The starting design was an antibody Fv set against a DUF3303 domain-containing protein from Cyanobacteriota. Every structure and binding outcome here is a prediction, with no affinity measurement behind it.

Target: MTFYELIWRGEGCGDAADLEEALAFFQELKPKTMDWQAVCADPQYSPTIRRYTSFEAFLDNEDEVETIHPSADLLQRFAPEGPDA

Starting design: VH: EVQLVESGGGLVQPGGSLRLSCAASGFTLNVKWMNWVRQAPGKGLEWVGEIFSHRGGPTTHYAESVKGRFTISRDDSKNSLYLQMNSLKTEDTAVYYCARLRVKKPLPGLPNIYGSPWGQGTTVTVSS VL: DIVMTQTPLSLSVTPGQPASISCKSSQSLLKSSGRNRLNWVLQKPGQSPQRLIYEASNRDSGVPDRFSGSGSGTDFTLKISRVEAEDVGVYYCMQYSSGITFGQGTKLEIK

Predicted structure:
């Protein structure tokens, strides 16, 4: 089973089974005072997704097979509707 | 600042039990391997075991010398990990450290994201 | 289990002179990406261990450039180009390719 490692501020912060789940997870981490444009422009946040072929591959210290740096636009499309949306 | 602080060490008789704690600050334990390492007096470092925790639950591994006697667990609400030591032997006498040992590939511009903190250690003495 | 063998186990060096420590693993630590699952750790007298080198050749933040790591697969070397008094302690290699194993340690002393 594919395993997605979620990285925020240079630290592993969560995991996901697919890309949509990964993108939704980052919404919980975004500072309320920043939009995704601001977050992605600031290298200290650096939302990053690493895909492994399996959970076992991740546990066995195999390298990821893909690194995804989601764009601000992509992250915004997965943002939940706000109260006034 | 990233910090690990061990506690719970002490003097115990052979066959006894003891529970060590490791409090983490500056990072969360989720989606990370955490390790226990021990060092007997005048000896080298010996890996004891590790725990990885994620949405699917914990995964643990143990050195053969402690398997079946030691259990590693964690408490997310306290950002802490634990080492339950049962059926202690004199050869378990050591300073016990918690540490992050495994390394993931660094992200550009964040060279310290894969840090390898070690605690100060807590001393366990098993003596009859 | 992967066995890690360090040589020498003890090293006495005149200040300003180089030092070299060897670490050999019973199995390759090299992954398909070209990255080695090998760290070097230093324990100074009376202190907790601290990592010096990760993935065989990368210095941790704050580690002086007189420390360098090299090697790949099964054979690894830590070099100190000019030993200083603050470098005394025990140096361990550590693998994390399959489980976790430390070498026996190399005690570095100033003579």
């Amino acid at each position: 089973m594919t395993f997605y490692e979620l990285i925020w501020r240079g630290e592993g912060c969560g995991d996901a089974a697919d890309l949509e789940e990964a993108l939704a997870f980052f919404q919980e981490l975004k500072p309320k005072t920043m939009d995704w444009q601001a977050v992605c422009a600031d290298p200290q946040y650096s939302p990053t997704i690493r895909r492994y072929t399996s959970f076992e591959a991740f546990l066995d210290n195999e390298d990821e097979v893909e690194t995804i740096h989601p764009s601000a636009d992509l992250l915004q499309r997965f943002a939940p509707e706000g109260p006034d949306a | 600042e990233v910090q690990l602080v061990e506690s719970g060490g002490g003097l115990v008789q052979p066959g006894g039990s003891l529970r060590l704690s490791c409090a983490a600050s500056g990072f969360t334990l989720n989606v990370k391997w955490m390790n226990w390492v021990r060092q007997a007096p005048g000896k080298g470092l010996e890996w004891v075991g590790e725990i990885f925790s994620h949405r699917g639950g914990p995964t643990t591994h143990y050195a053969e010398s402690v398997k079946g006697r030691f259990t590693i667990s964690r408490d997310d609400s306290k950002n802490s990990l634990y080492l339950q030591m049962n059926s202690l032997k004199t050869e378990d006498t050591a300073v016990y450290y918690c540490a992050r040992l495994r390394v993931k590939k660094p992200l550009p511009g964040l060279p310290n994201i894969y840090g390898s903190p070690w605690g100060q250690g807590t001393t366990v003495t098993v003596s009859s | 289990d992967i066995v890690m063998t360090q040589t020498p186990l003890s090293l006495s060096v005149t200040p300003g002179q180089p030092a070299s420590i060897s670490c050999k693993s019973s199995q390759s630590l090299l992954k398909s990406s070209g990255r080695n699952r090998l760290n070097w750790v230093l324990q100074k007298p009376g202190q907790s261990p601290q990592r010096l080198i990760y993935e065989a050749s990368n210095r941790d933040s704050g580690v002086p450039d007189r420390f360098s790591g090299s090697g790949s697969g099964t054979d690894f070397t830590l070099k100190i180009s000019r030993v200083e008094a603050e470098d005394v302690g025990v140096y361990y290699c550590m693998q994390y390719s399959s489980g976790i194993t430390f070498g026996q340690g190399t005690k570095l002393e100033i003579k």

Binder residues are marked HC (heavy chain) or LC (light chain), and unmarked residues belong to the target. Numbering runs sequentially along each chain.

In the starting model, HC W33, HC F52 and HC H54 covered a hydrophobic helical patch formed by F55, F58 and L59. HC V31 lay against strand residue G14, with basic side chains reaching for E11 and E21. CDR-H3 extended to I7, T48 and R50, while the light chain met the acidic loop beginning at N61.

Trial 1 made HC H54W in CDR-H2, and predicted binding was unchanged. Tryptophan stayed against D15 and F55 and reached F3, but gave up histidine's hydrogen bond to D15. The extra aromatic contact may have offset that loss. The starting design remained the parent sequence, the best so far and the basis for comparison.

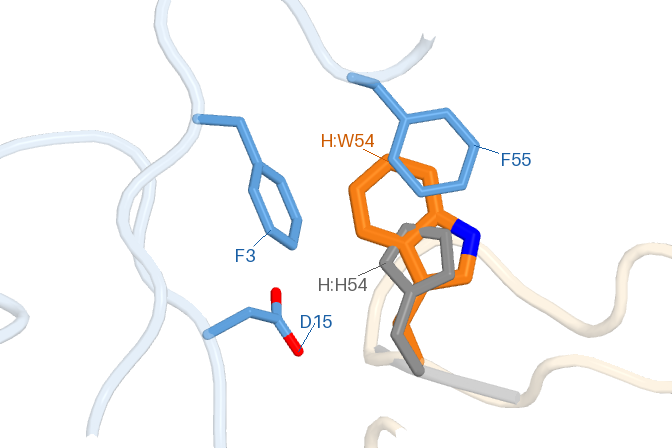
HC H54W beside target F3, D15 and F55, with the old side chain gray, the new one orange and target residues blue. The close-ups each come from a single predicted structure, whose polar contacts are dashed; the text follows the consensus of the predictions, so the two can differ.

In trial 2, HC R100K in CDR-H3 was predicted to be harmless. Arginine had formed a salt bridge with E11, whereas the shorter lysine made no lasting contact. HC K104 gained a hydrogen bond to N61. The bridge seemed dispensable, but a tie was not enough to replace the parent sequence.

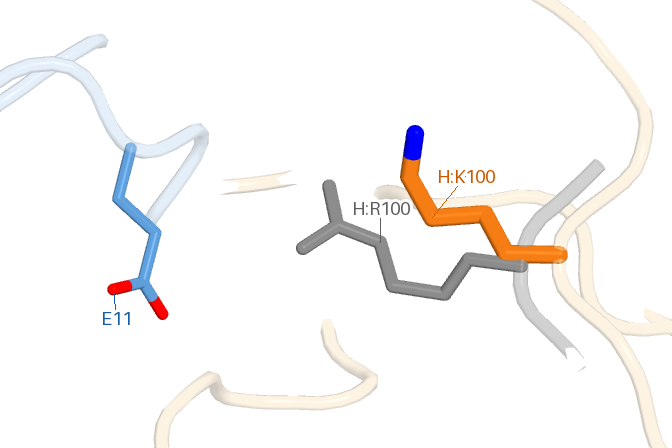
HC R100K and target E11.

Trial 3 paired HC R100N with LC S97V in CDR-L3 and ranked level with the parent sequence. The E11 bridge again disappeared, as did the serine's faint contact with D60 and N61. New hydrogen bonds, from HC T28 to E11 and from HC V103 and HC K104 to N61, may have compensated. Neither mutation was kept.

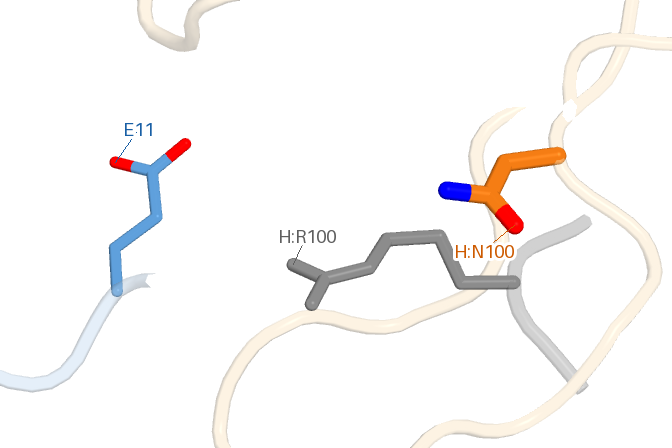
HC R100N and target E11.

Trial 4 combined HC I113G in CDR-H3 with LC K31R in CDR-L1, leaving predicted binding unchanged. Glycine grazed G10 and E11, where isoleucine had made no consistent contact. Arginine exchanged lysine's E62 salt bridge for one with D63 and hydrogen-bonded to the N61 backbone. However, LC R37 lost its own D63 bridge, and LC S33 sat less snugly there. The pair was set aside.

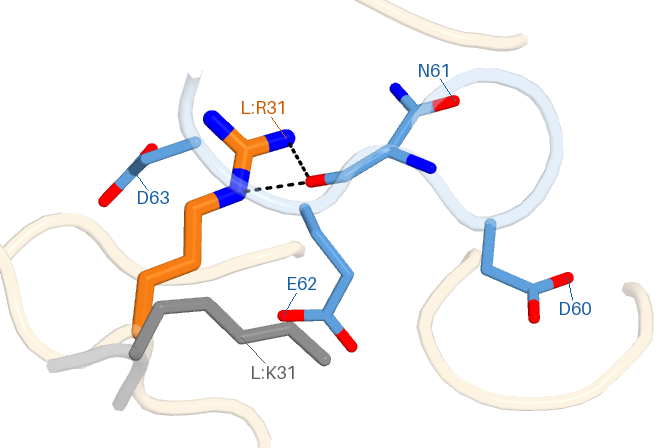
LC K31R beside target D60, N61, E62 and D63.

Trial 5 tested LC K31R alone, and it ranked no better or worse. Arginine again engaged N61 and D63, while LC R37 lost its polar bonds to both, suggesting that the two arginines competed for the same partners. The heavy chain gained backbone hydrogen bonds but lost the HC R100 bridge. The parent sequence stood.

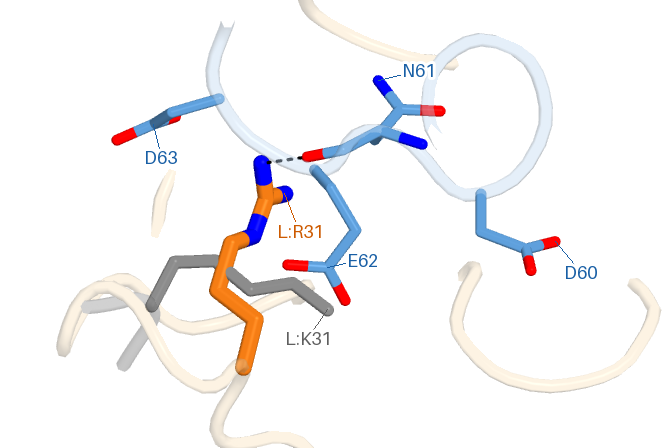
LC K31R and the target stretch from D60 to D63.

Trial 6 brought together HC P106Y in CDR-H3 and LC S33N in CDR-L1, a pair predicted to be harmless. Proline had only skimmed R50, and tyrosine merely added glancing contacts with G10 and E11. Asparagine reproduced serine's hydrogen bond to D63. Gains elsewhere at F3 and N61 came with the loss of the LC R37 salt bridge, and neither mutation went forward.

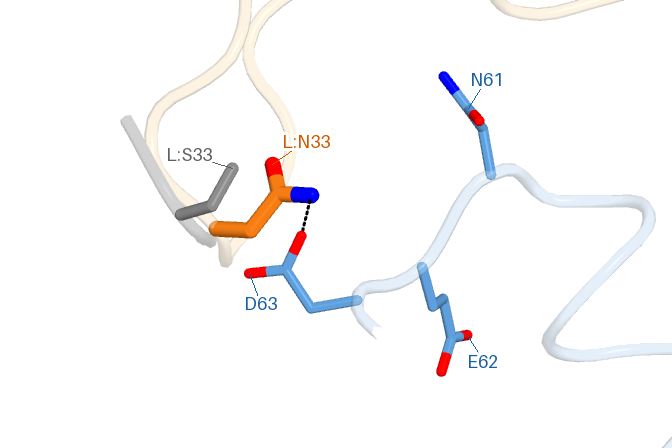
LC S33N near target N61, E62 and D63, with the old binder overlaid on the new pose.

With HC R102K in CDR-H3, trial 7 left predicted binding where it was. Arginine had hydrogen-bonded to N61 and the L59 backbone, while lysine only brushed L59. HC K32 also lost its E11 bridge, though HC H54 reached F3. The contacts do not explain why these losses cost so little. Arginine stayed.

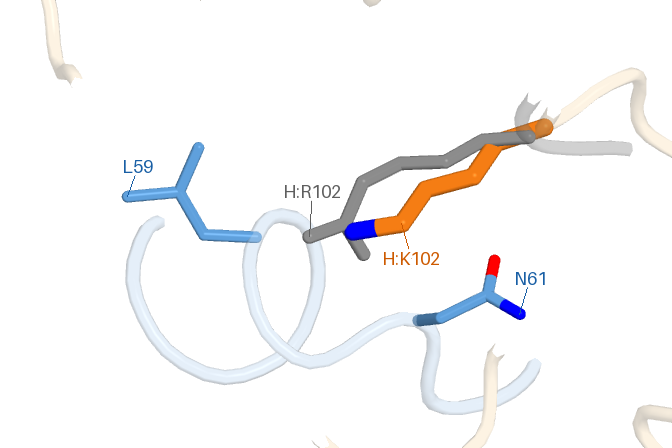
HC R102K with target L59 and N61.

Trial 8 introduced LC R37L in CDR-L1, and the modelled interface improved. Leucine still rested against N61, but without arginine's hydrogen bond to that backbone or its bridge to D63. Meanwhile HC H54 met F3, and the HC P106 backbone hydrogen-bonded to R50. A compact, neutral side chain may have let this lysine- and arginine-rich loop settle more comfortably. The variant became the parent sequence.

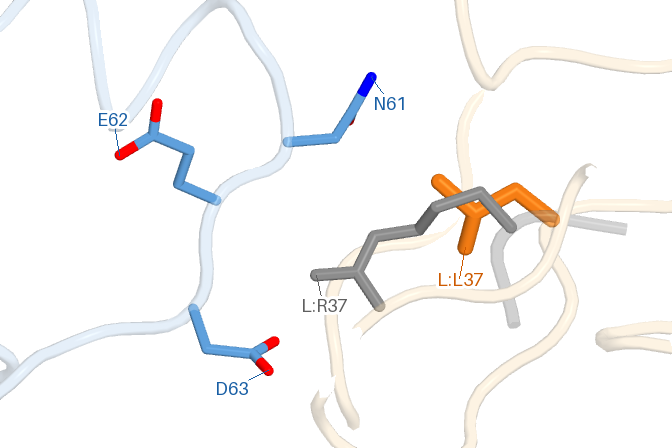
LC R37L beside target N61, E62 and D63.

In trial 9, HC K105R and HC Y114F, both in CDR-H3, left the design about as likely to bind, by the model. Arginine preserved the backbone hydrogen bond to R50 and the E64 bridge and added a bridge to D63, but brought its charge close to the positive R50. Phenylalanine lost tyrosine's contact with E11. Gains and losses plausibly cancelled, and both mutations were dropped.

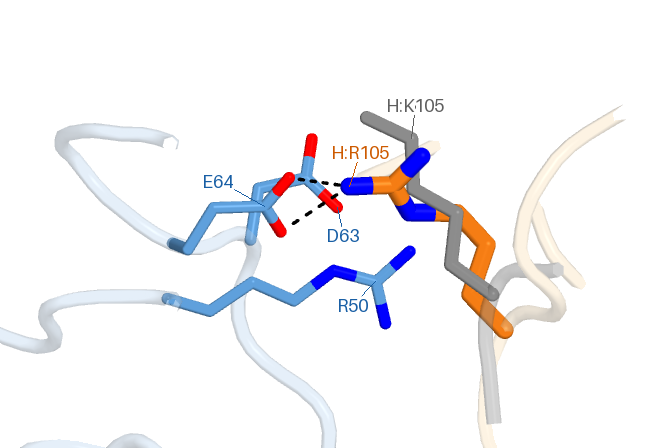
HC K105R among target R50, D63 and E64.

Trial 10, HC H54V, ranked worse and was discarded. Valine touched the same F3, D15 and F55 as histidine, so the contacts alone offer no explanation. Since tryptophan had been tolerated in the earlier parent sequence, a flat aromatic ring may suit these target phenylalanines better than a short, branched side chain.

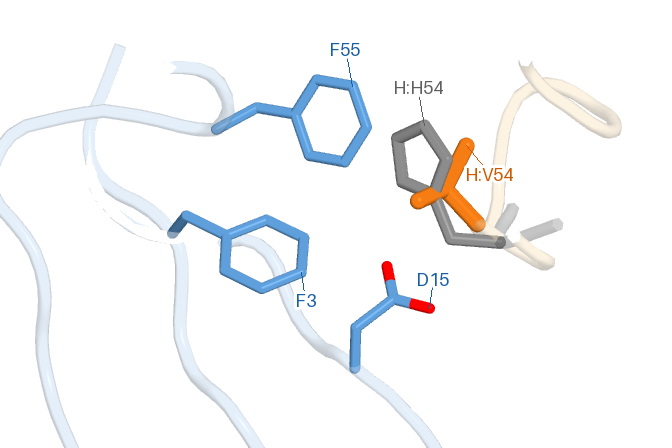
HC H54V beside target F3, D15 and F55.

For HC F52L in CDR-H2, trial 11 showed no change in predicted binding. Leucine retained F55 and L59 but no longer reached F58. Elsewhere, a hydrogen bond to N61 appeared and one to D60 vanished. A smaller hydrophobic side chain apparently covered the helix adequately, though the parent sequence kept phenylalanine.

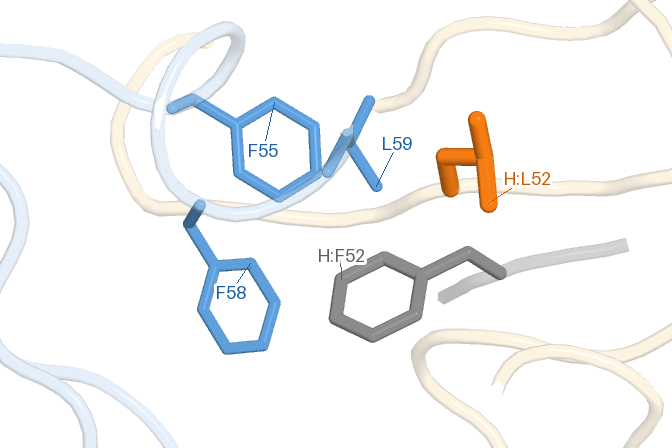
HC F52L facing target F55, F58 and L59.

Trial 12 made HC P106T, and predicted binding was reduced. Both residues hydrogen-bonded to R50 through their backbone, so the contacts leave the decline unexplained. Proline's rigidity might help, but tyrosine had been tolerated in trial 6, alongside another mutation. Threonine's branching close to the backbone may therefore have been the difficulty. Proline was retained.

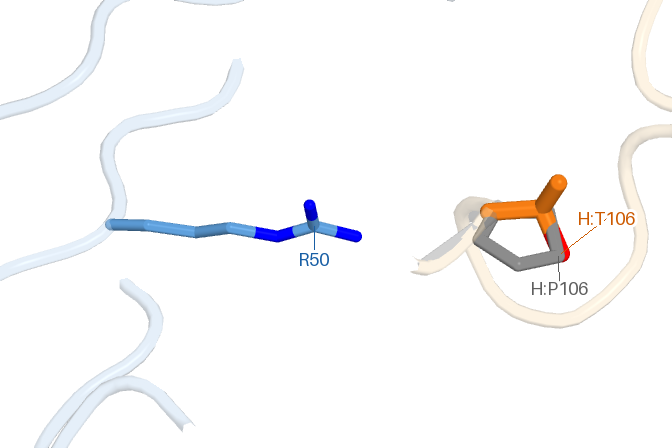
HC P106T and target R50.

In trial 13, HC W33F in CDR-H1 was predicted to be helpful. Tryptophan had leaned on L59, whereas phenylalanine met both F58 and L59, suggesting that the smaller ring fitted closer to the helix. HC V31 also reached G12 and HC R102 hydrogen-bonded to the L59 backbone, although HC R55 no longer pressed against E21. The mutation joined LC R37L in the parent sequence.

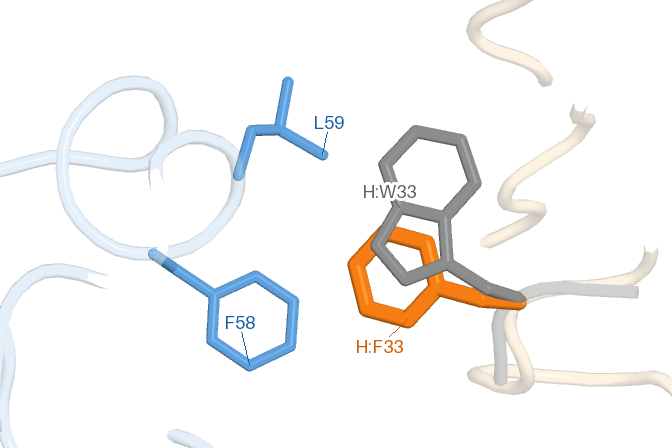
HC W33F against target F58 and L59.

Trial 14 combined HC V31F in CDR-H1 with HC Y114Q in CDR-H3, and the design ranked far better. Valine had lain along the strand from G12 to D15. Phenylalanine covered that stretch and extended to F3, E5 and F58. Because glycines lack side chains, G12 and G14 plausibly left room for a ring to lie flat and reach the target's aromatics.

Glutamine rested against E11, replacing tyrosine's contact and hydrogen bond with G10. HC K105 gained contact with R50, and HC K32 lost its hydrogen bond to G12. The ring's broader footprint is a tempting explanation, but neither mutation was tested alone, so the credit belongs to the pair. Both were carried forward.

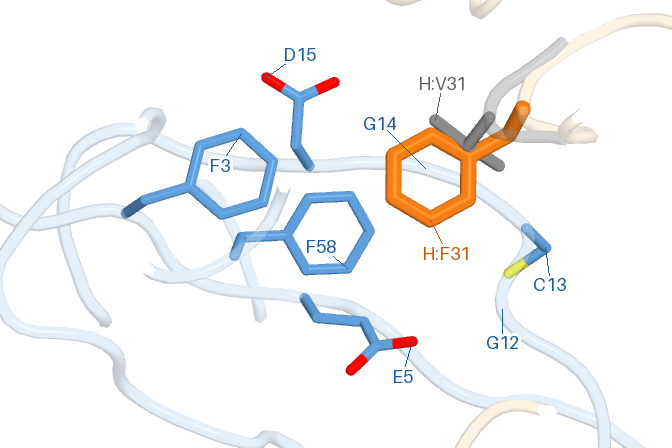
HC V31F with target F3, E5, G12, C13, G14, D15 and F58.

Trial 15 made HC R100F, and the modelled interface deteriorated. Phenylalanine lost the E11 bridge and found no stable partner. Despite added contacts at D63 and E64, HC K104 lost its hydrogen bonds to F58 and N61, and HC I113 left G10. Lysine and asparagine had shed the same bridge harmlessly in an earlier parent sequence, so the bulky ring may instead have disturbed CDR-H3. The mutation was rejected.

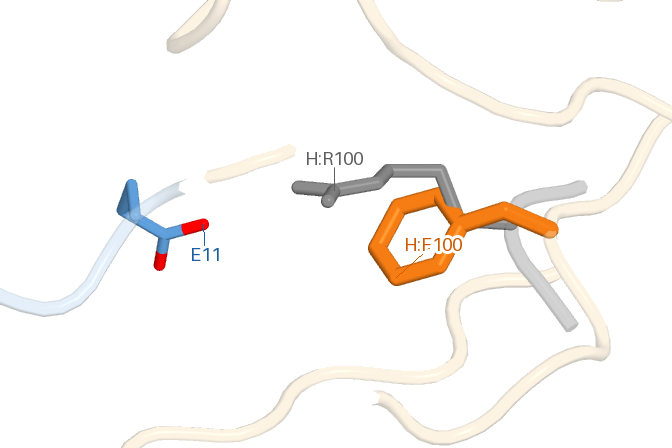
HC R100F and target E11.

The best design overall was that of trial 14, carrying HC V31F, HC W33F, HC Y114Q and LC R37L. It ranked far better than the start, and its interface was modelled with confidence.

Final design: VH: EVQLVESGGGLVQPGGSLRLSCAASGFTLNFKFMNWVRQAPGKGLEWVGEIFSHRGGPTTHYAESVKGRFTISRDDSKNSLYLQMNSLKTEDTAVYYCARLRVKKPLPGLPNIQGSPWGQGTTVTVSS VL: DIVMTQTPLSLSVTPGQPASISCKSSQSLLKSSGRNLLNWVLQKPGQSPQRLIYEASNRDSGVPDRFSGSGSGTDFTLKISRVEAEDVGVYYCMQYSSGITFGQGTKLEIK

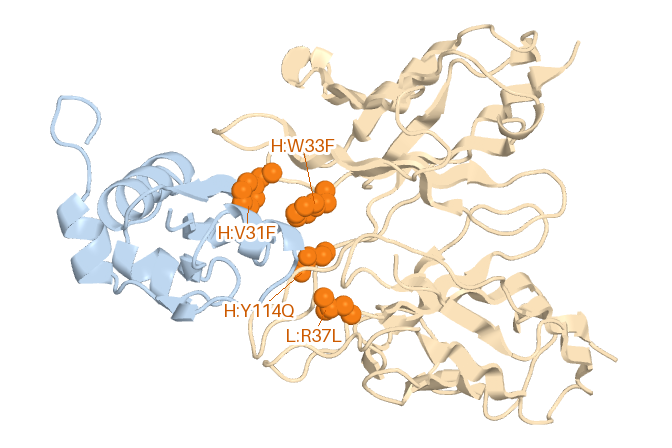
The whole final complex, with the target pale blue, the binder pale orange and side chains that differ from the start as orange spheres.

Against this target, the predictions favored aromatic coverage of F3, the G12 to D15 strand and the helical patch of F55, F58 and L59. That meant phenylalanine at HC 31 (together with glutamine at HC 114), phenylalanine over tryptophan at HC 33, a ring at HC 54, and either phenylalanine or leucine at HC 52. Leucine was also preferred to arginine at LC 37, against N61.

Around that core, HC R55 paired with D15 and E21, HC K105 with E64, and CDR-L1 with D63, while the CDR-H3 backbone held R50 and HC L107 covered I7 and T48. Adding or rearranging salt bridges brought no predicted gain, however acidic the surface. The predictions favored close fit instead, and argued against valine at HC 54, threonine at HC 106 and phenylalanine at HC 100.